# Side-chain changes in a minibinder against a Paenibacillus GerMN domain protein

A loop histidine, met by a cluster of aromatic binder residues, marked the modelled site on the target, a GerMN domain-containing protein from Paenibacillus. The binder was a three-helix design of 77 residues. All structures and outcomes here were computed, and none came from an assay.

Target sequence: MQQSWLKVTAAAAIAVLLAAGCGQKAPLSGEAPVTPPQNAAAPAPAAEPGPQGNTTTEPAKETPKPEPKTEEKQLTIKAYFSDAQLEKLVEKSVKVTYQADKDKYLAALNSLKKAPDAETITLFKGFTFKKAELKEGLLTVDLSMGEESRLGSGGEELLLQALQKTLFQFEEVGSIDVLLDGKPADSLMGHMELPHPIKRP

Starting binder: MSRKEILRILFPIYEYEKEEFERFLEESPPERRRRYRGFLRRMEKFKERMRKAIKGEISEEEFREILEELADFLLYM

Computed backbone of the complex, before any changes:
Amino acid sequence: MQQSWLKVTAAAAIAVLLAAGCGQKAPLSGEAPVTPPQNAAAPAPAAEPGPQGNTTTEPAKETPKPEPKTEEKQLTIKAYFSDAQLEKLVEKSVKVTYQADKDKYLAALNSLKKAPDAETITLFKGFTFKKAELKEGLLTVDLSMGEESRLGSGGEELLLQALQKTLFQFEEVGSIDVLLDGKPADSLMGHMELPHPIKRP
Amino acid sequence: MSRKEILRILFPIYEYEKEEFERFLEESPPERRRRYRGFLRRMEKFKERMRKAIKGEISEEEFREILEELADFLLYM
Repeated sequence: MQQSWLKVTAAAAIAVLLAAGCGQKAPLSGEAPVTPPQNAAAPAPAAEPGPQGNTTTEPAKETPKPEPKTEEKQLTIKAYFSDAQLEKLVEKSVKVTYQADKDKYLAALNSLKKAPDAETITLFKGFTFKKAELKEGLLTVDLSMGEESRLGSGGEELLLQALQKTLFQFEEVGSIDVLLDGKPADSLMGHMELPHPIKRP
Repeated sequence: MSRKEILRILFPIYEYEKEEFERFLEESPPERRRRYRGFLRRMEKFKERMRKAIKGEISEEEFREILEELADFLLYM
């Protein structure tokens, strides 16, 4: 069921119909972005002029009484991505870093935004995770999406599963409430019900 | 070609895709189908909107809205 080309073709056909003089020239919304130019991912072999990180470690001016309590914590978690066909979840072990224990949920969510290899893809393209706060077993997640975030029904389902599996791996999380720009929504992308809250299965 | 004639050509395409999606859900556990209830209602409402538009008179603005919604279904269904 890989339909990327067919979906684009159908949308283009409708755009042509919109422009086809049902009494006037409606401009197509874009130029004909009909074909991806097979621009090769030819290597971009820009010889890097030495990004040798001149790590010029300037001595920070230490004022009296600094309190550098920030030890970074590391944790290996299970994160969930899609296969290339958006048909099933693929579990990956990823390492996250964070400052305090309360920050690990946001770190886990952010780890979903970039797939760790070429054989998987992220379900969370264009997402911004603004907040993930646990209170009395309820993890409240506030997020936003971009236009590039939209998925079809199968992708939305996988996305909700990935979010749940990633966050429910933490035993202290009893339920998850997902807010879109601070507000509950009936659905993230218009296909599947988004419960408020999502209960642990 | 008139607005109605265009819709008469497009309606079977939408109906086919809707029926294929419904068939996919019929093979799924009942709780999964339940989670799609809102989307299923939207698909049925849009089917009726197209059917009414084919039978009645529609403005150019309504015709454009129908085509835009149809494109959205086809891209993201």

In the starting model, binder Y36, F39 and Y76 contacted that histidine, H191. Binder R32 and D72 formed salt bridges with target E157 and R150, respectively, while binder helix 3 lay against I14 and L18 of a hydrophobic target helix. Each variant was built on, and compared with, the parent sequence, meaning the best design up to that point.

## 1. R3V/R32V/L74W

With R3V/R32V/L74W in place, the binder was predicted to fall far short of the parent sequence. Binder R3 had no stable contact, R32 had paired with target E157, and L74 had grazed target K7, A10 and I14. Valine cannot form a salt bridge, and tryptophan may have crowded the target helix, but the variant could not be placed reliably enough to check either explanation.

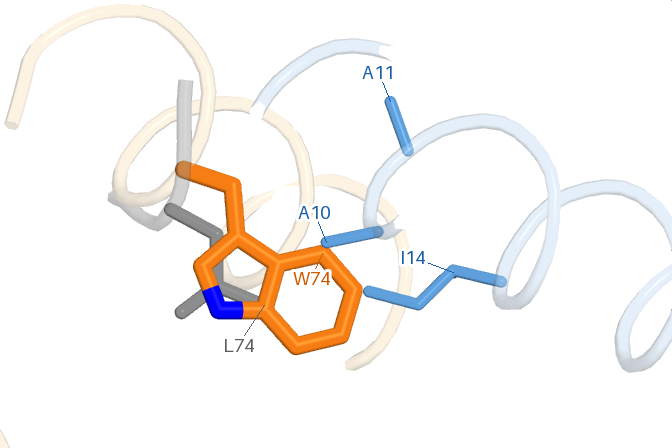
L74W overlaid on the parent pose near target A10, A11 and I14, with the old side chain gray, the new one orange and target residues blue. These views use one predicted model apiece and draw its polar contacts as dashes; a bond that most other predictions lack is treated as absent in the text.

## 2. K45E/A71Q

The K45E/A71Q variant was dropped, with much weaker predicted binding and no dependable model of the complex. Binder A71 had rested on target I14, whereas K45 in helix 2 had no lasting target contact. The loss could not be assigned to either the larger side chain at 71 or the charge reversal at 45.

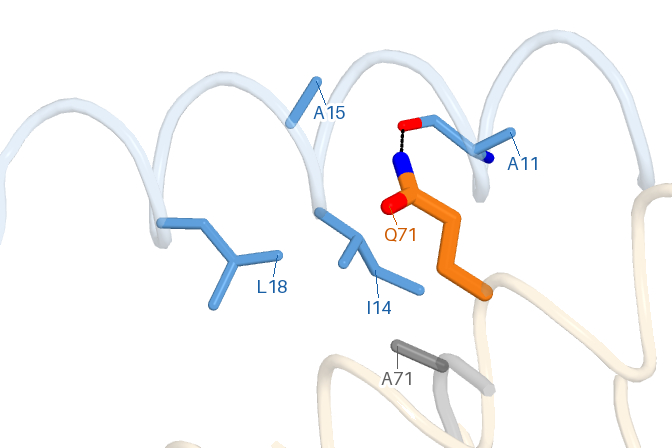
A71Q beside target A11, I14, A15 and L18.

## 3. R42Y/L74K/L75V

Carrying R42Y/L74K/L75V, the binder was expected to attach far less firmly, and its placement became uncertain. Binder R42 had donated a hydrogen bond to the backbone of target G190, while L74 had made only glancing contact and L75 none that persisted. Losing the arginine, or bringing a charged lysine near target K7 and the nonpolar surface beside it, could have been costly.

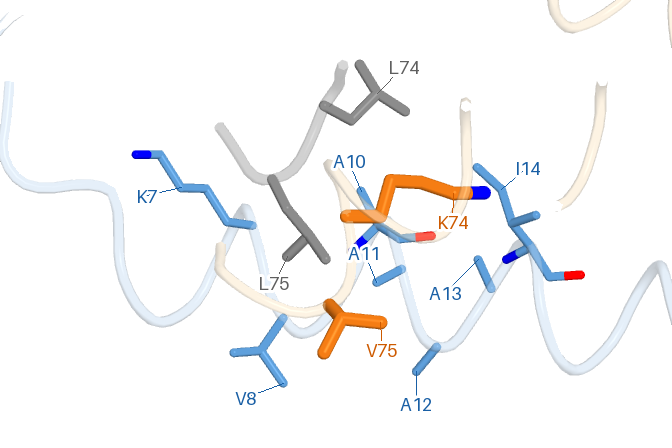
L74K/L75V overlaid on the parent pose near target K7, A10, A11 and I14.

## 4. M1L/K18Y/E68I

With M1L/K18Y/E68I, the modelled association improved, and this variant became the parent sequence. Binder positions 1 and 18 had no consistent target contact before or after. Position 68 still lay against target L18, where isoleucine plausibly offered a better hydrophobic partner than glutamate, although that change was not tested alone. New packing also appeared between binder I6 and target L17, binder I13 and target K7, and binder Y36 and target E157.

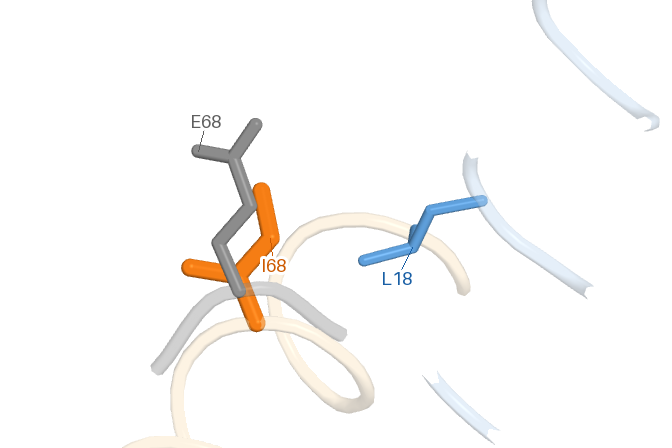
E68I beside target L18.

## 5. R35Q/F39W/D72K

When R35Q/F39W/D72K was assessed, the binder greatly underperformed the parent sequence in the prediction, leaving no trustworthy pose. Binder R35 had lain across target M192 and P195 and bonded to the E193 backbone, while binder F39 had touched target H191. D72K replaced the acidic partner of target R150 with a like charge. Repulsion was therefore a likely contributor, though the shorter glutamine and bulkier tryptophan may also have fitted the loop poorly.

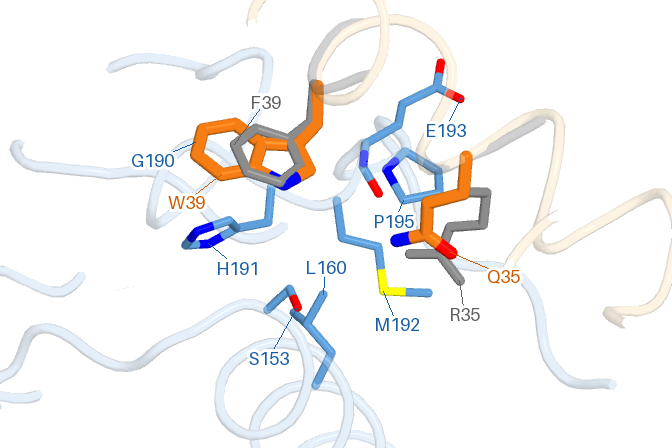
R35Q/F39W overlaid on the parent pose near target H191, M192, E193 and P195.

## 6. E17L/R42I/M77I

With E17L/R42I/M77I in place, predicted binding appeared much weaker than that of the parent sequence, and no clear binding mode emerged. The new nonpolar side chains could form neither the salt bridge from binder E17 to target K7 nor the hydrogen bond from binder R42 to target G190. Binder M77 had bonded to target S153 through its backbone, which isoleucine could in principle still do.

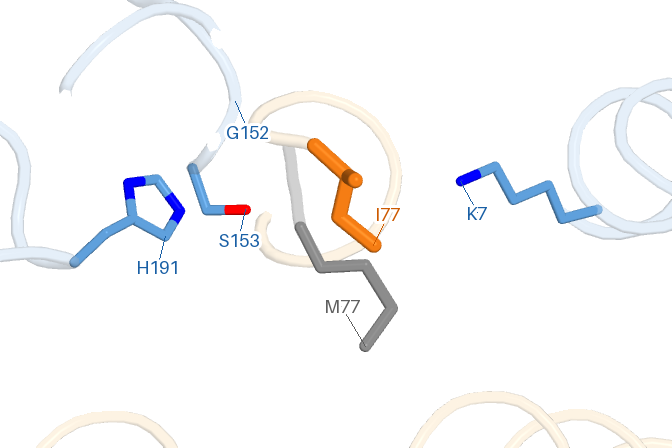
M77I overlaid on the parent pose near target K7, G152, S153 and H191.

## 7. L10M/R35Y

The L10M/R35Y variant was predicted to bind worse and was discarded. Binder L10 had packed against target I14, which methionine only brushed, and binder I13 lost its contact with target K7. Binder Y35 kept the packing on target M192 and P195 and the main-chain bond to E193, but lacked the additional hydrogen bond that arginine had made to that backbone. Either change could have loosened the interface.

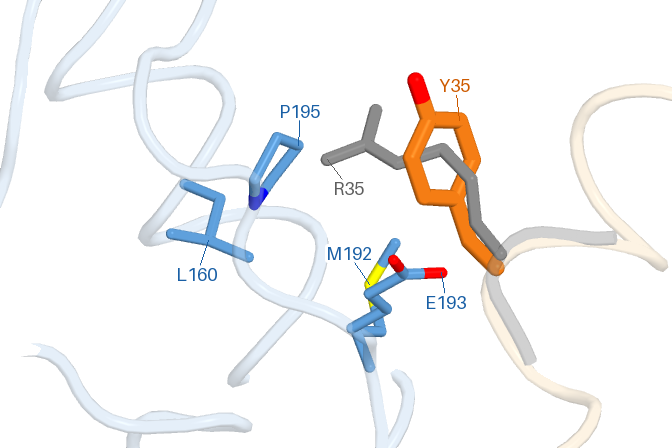
R35Y among target L160, M192, E193 and P195.

## 8. I13V/A71K/L74Q

Carrying I13V/A71K/L74Q, the binder was predicted to hold the target much less firmly and could not be positioned with confidence. Binder I13 had covered target L6, K7 and A10, with binder A71 on target I14 and binder L74 on target K7. Shortening one side chain and making two others polar may have eroded the nonpolar surface that received the target helix.

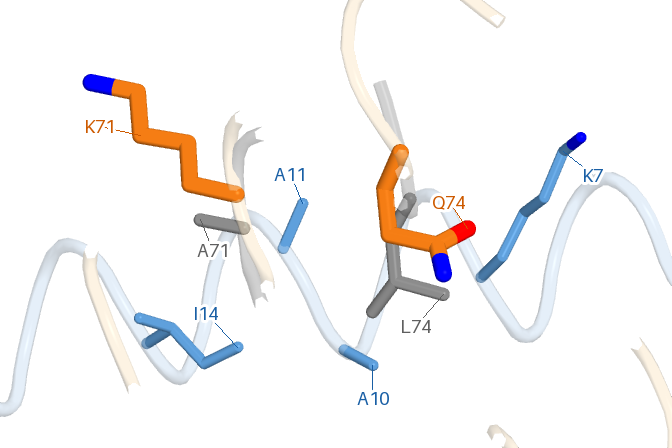
A71K/L74Q overlaid on the parent pose near target K7, A10, A11 and I14.

## 9. Y36F/E44R

With Y36F/E44R, the computed association strengthened, and both changes were carried forward. Removing the hydroxyl of binder Y36 eliminated hydrogen bonds to target E157 and the S153 backbone, yet the ring still packed against target S153, E157, H191 and M192. Those bonds may not have repaid the cost of taking the hydroxyl out of water. Binder position 44 remained without a regular target contact, but an indirect contribution could not be excluded.

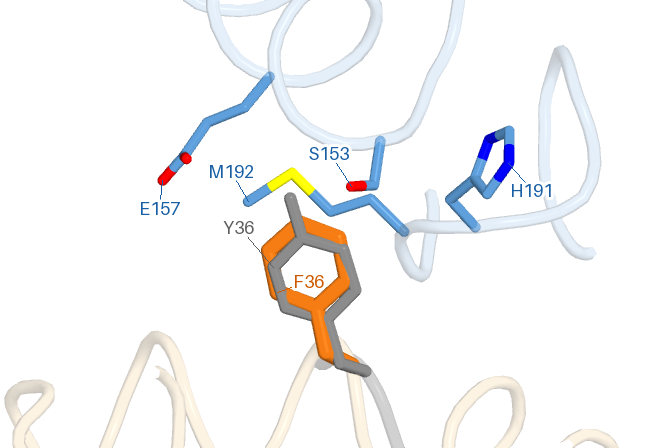
Y36F among target S153, E157, H191 and M192.

## 10. F36M/R42E/I68T

On assessment of F36M/R42E/I68T, predicted binding fell far below that of the parent sequence, with no credible pose. Flexible methionine replaced the binder ring beside target H191 and M192, and threonine offered target L18 less nonpolar surface. Glutamate at binder position 42 could not donate the hydrogen bond to target G190. Any of these losses might have mattered.

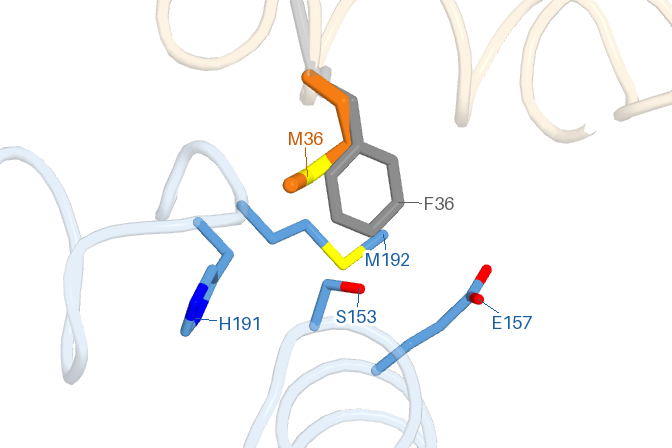
F36M overlaid on the parent pose near target S153, E157, H191 and M192.

## 11. E17Q/F36I/Y76D

With E17Q/F36I/Y76D in place, the modelled binder appeared greatly inferior to the parent sequence, and its position was unresolved. E17Q neutralized the partner of target K7. The other changes removed two binder rings, F36 from beside target H191 and M192, and Y76 from target R150. Neither branched isoleucine nor small, charged aspartate was likely to reproduce such broad, flat contacts.

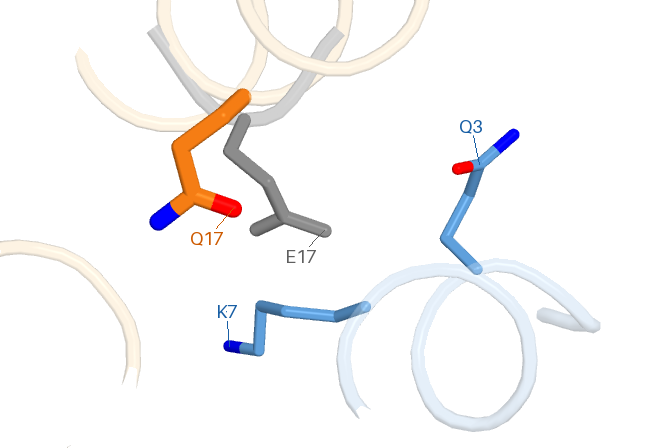
E17Q overlaid on the parent pose near target Q3 and K7.

## 12. F24R/R51E/A71Q

The F24R/R51E/A71Q variant had better predicted binding and was kept as the parent sequence. Binder Q71 retained the contact with target I14, added packing on A11 and hydrogen-bonded to the A11 backbone. Binder F36 lost its contact with target S153, and positions 24 and 51 made no persistent target contacts in either form.

Glutamine was thus acceptable at 71, suggesting that the loss in variant 2 arose from K45E or from the different sequence background. Whether it caused the present gain was not established.

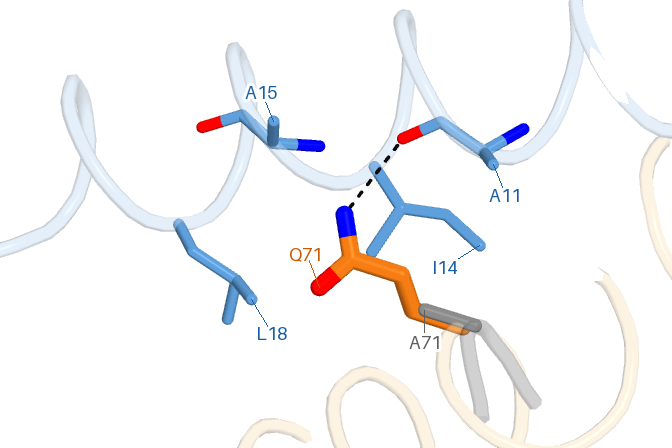
A71Q among target A11, I14, A15 and L18.

## 13. F36I/Q71N/L74A

Carrying F36I/Q71N/L74A, the binder was expected to attach much more weakly, and no reliable complex was obtained. The binder ring against target E157, H191 and M192 was again removed. Asparagine may have been too short to reach the backbone of target A11, and alanine too small to replace binder L74 against target A10.

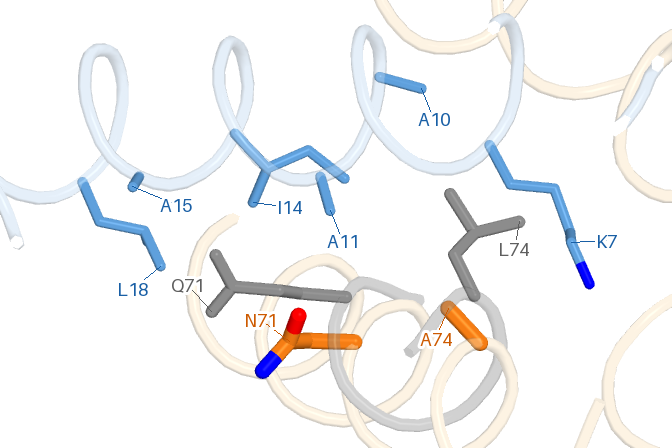
Q71N/L74A overlaid on the parent pose near target K7, A10, A11 and I14.

## 14. E17Q/E60D/R64Y

With E17Q/E60D/R64Y, the predicted association seemed to hold, and the parent sequence was retained. Binder Q17 leaned on target K7 as glutamate had, which pointed to the lost rings as the likelier problem in variant 11. Binder D60 gave up a marginal contact with target G21. Binder Y64 lost the hydrogen bond to the backbone of target L18 but packed against both L18 and C22, perhaps an even trade.

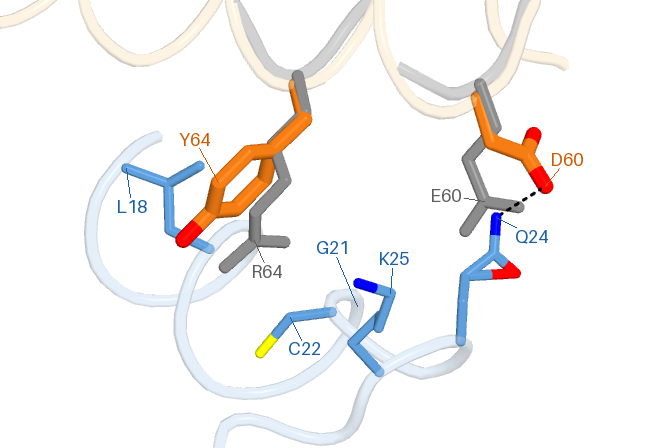
E60D/R64Y near target L18, G21 and C22.

## 15. L1P/E60R/Q71A

When L1P/E60R/Q71A was assessed, the binder was predicted to perform like the parent sequence, and the changes were not adopted. Neither P1 nor R60 of the binder engaged the target consistently. Binder A71 kept its packing on target I14 but lacked the packing and hydrogen bond that glutamine had made with target A11. Unless the other changes compensated, those contacts added little, leaving the gain in variant 12 without a clear explanation at the interface.

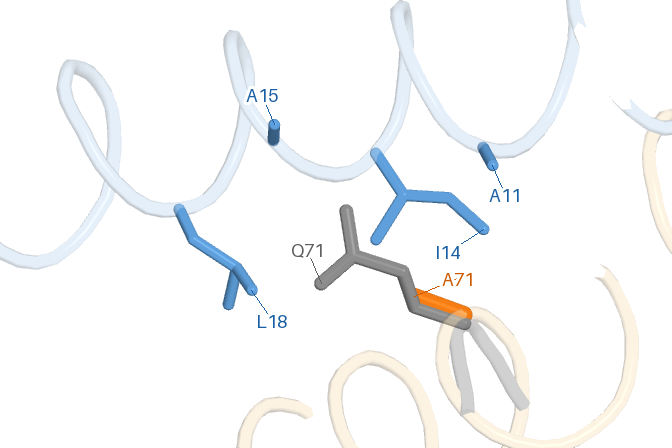
Q71A beside target A11, I14, A15 and L18.

## Final design and target preferences

Variant 12 was the best overall, carrying M1L/K18Y/F24R/Y36F/E44R/R51E/E68I/A71Q. Its interface was modelled with confidence, and its predicted binding was far better than that of the starting design.

Final binder: LSRKEILRILFPIYEYEYEEFERRLEESPPERRRRFRGFLRRMRKFKERMEKAIKGEISEEEFREILIELQDFLLYM

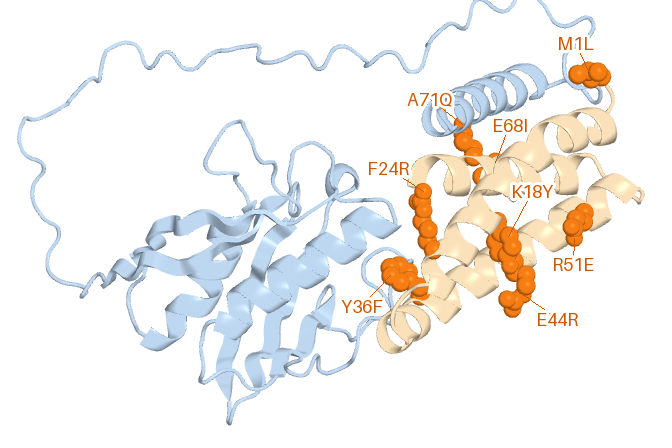
The final complex, with the target pale blue, the binder pale orange and side chains that differ from the start shown as orange spheres.

Along the target helix bearing A10, A11, I14, L17 and L18, the predictions favored an aliphatic surface, supplied by binder I6, L10, I13, L67, I68, L70, L74 and L75. Nearby binder positions were more permissive: 71 accepted alanine or glutamine, 17 glutamate or glutamine, and 64 arginine or tyrosine.

Around target H191, they favored aromatic rings at binder positions 36, 39 and 76, with no need for a hydroxyl at 36. Polar contacts framed these rings. Binder R35 and R42 bonded to the target loop backbone, and binder R32, R34 and D72 complemented the charges of target E157, E193 and R150, respectively.

The predictions disfavored variants that removed the ring at binder position 36, replaced R35, R42 or L74, or broke the charge pairing of R32 or D72. Every variant combined several changes, so these cautions were best supported where large losses recurred, at positions 36, 42 and 74.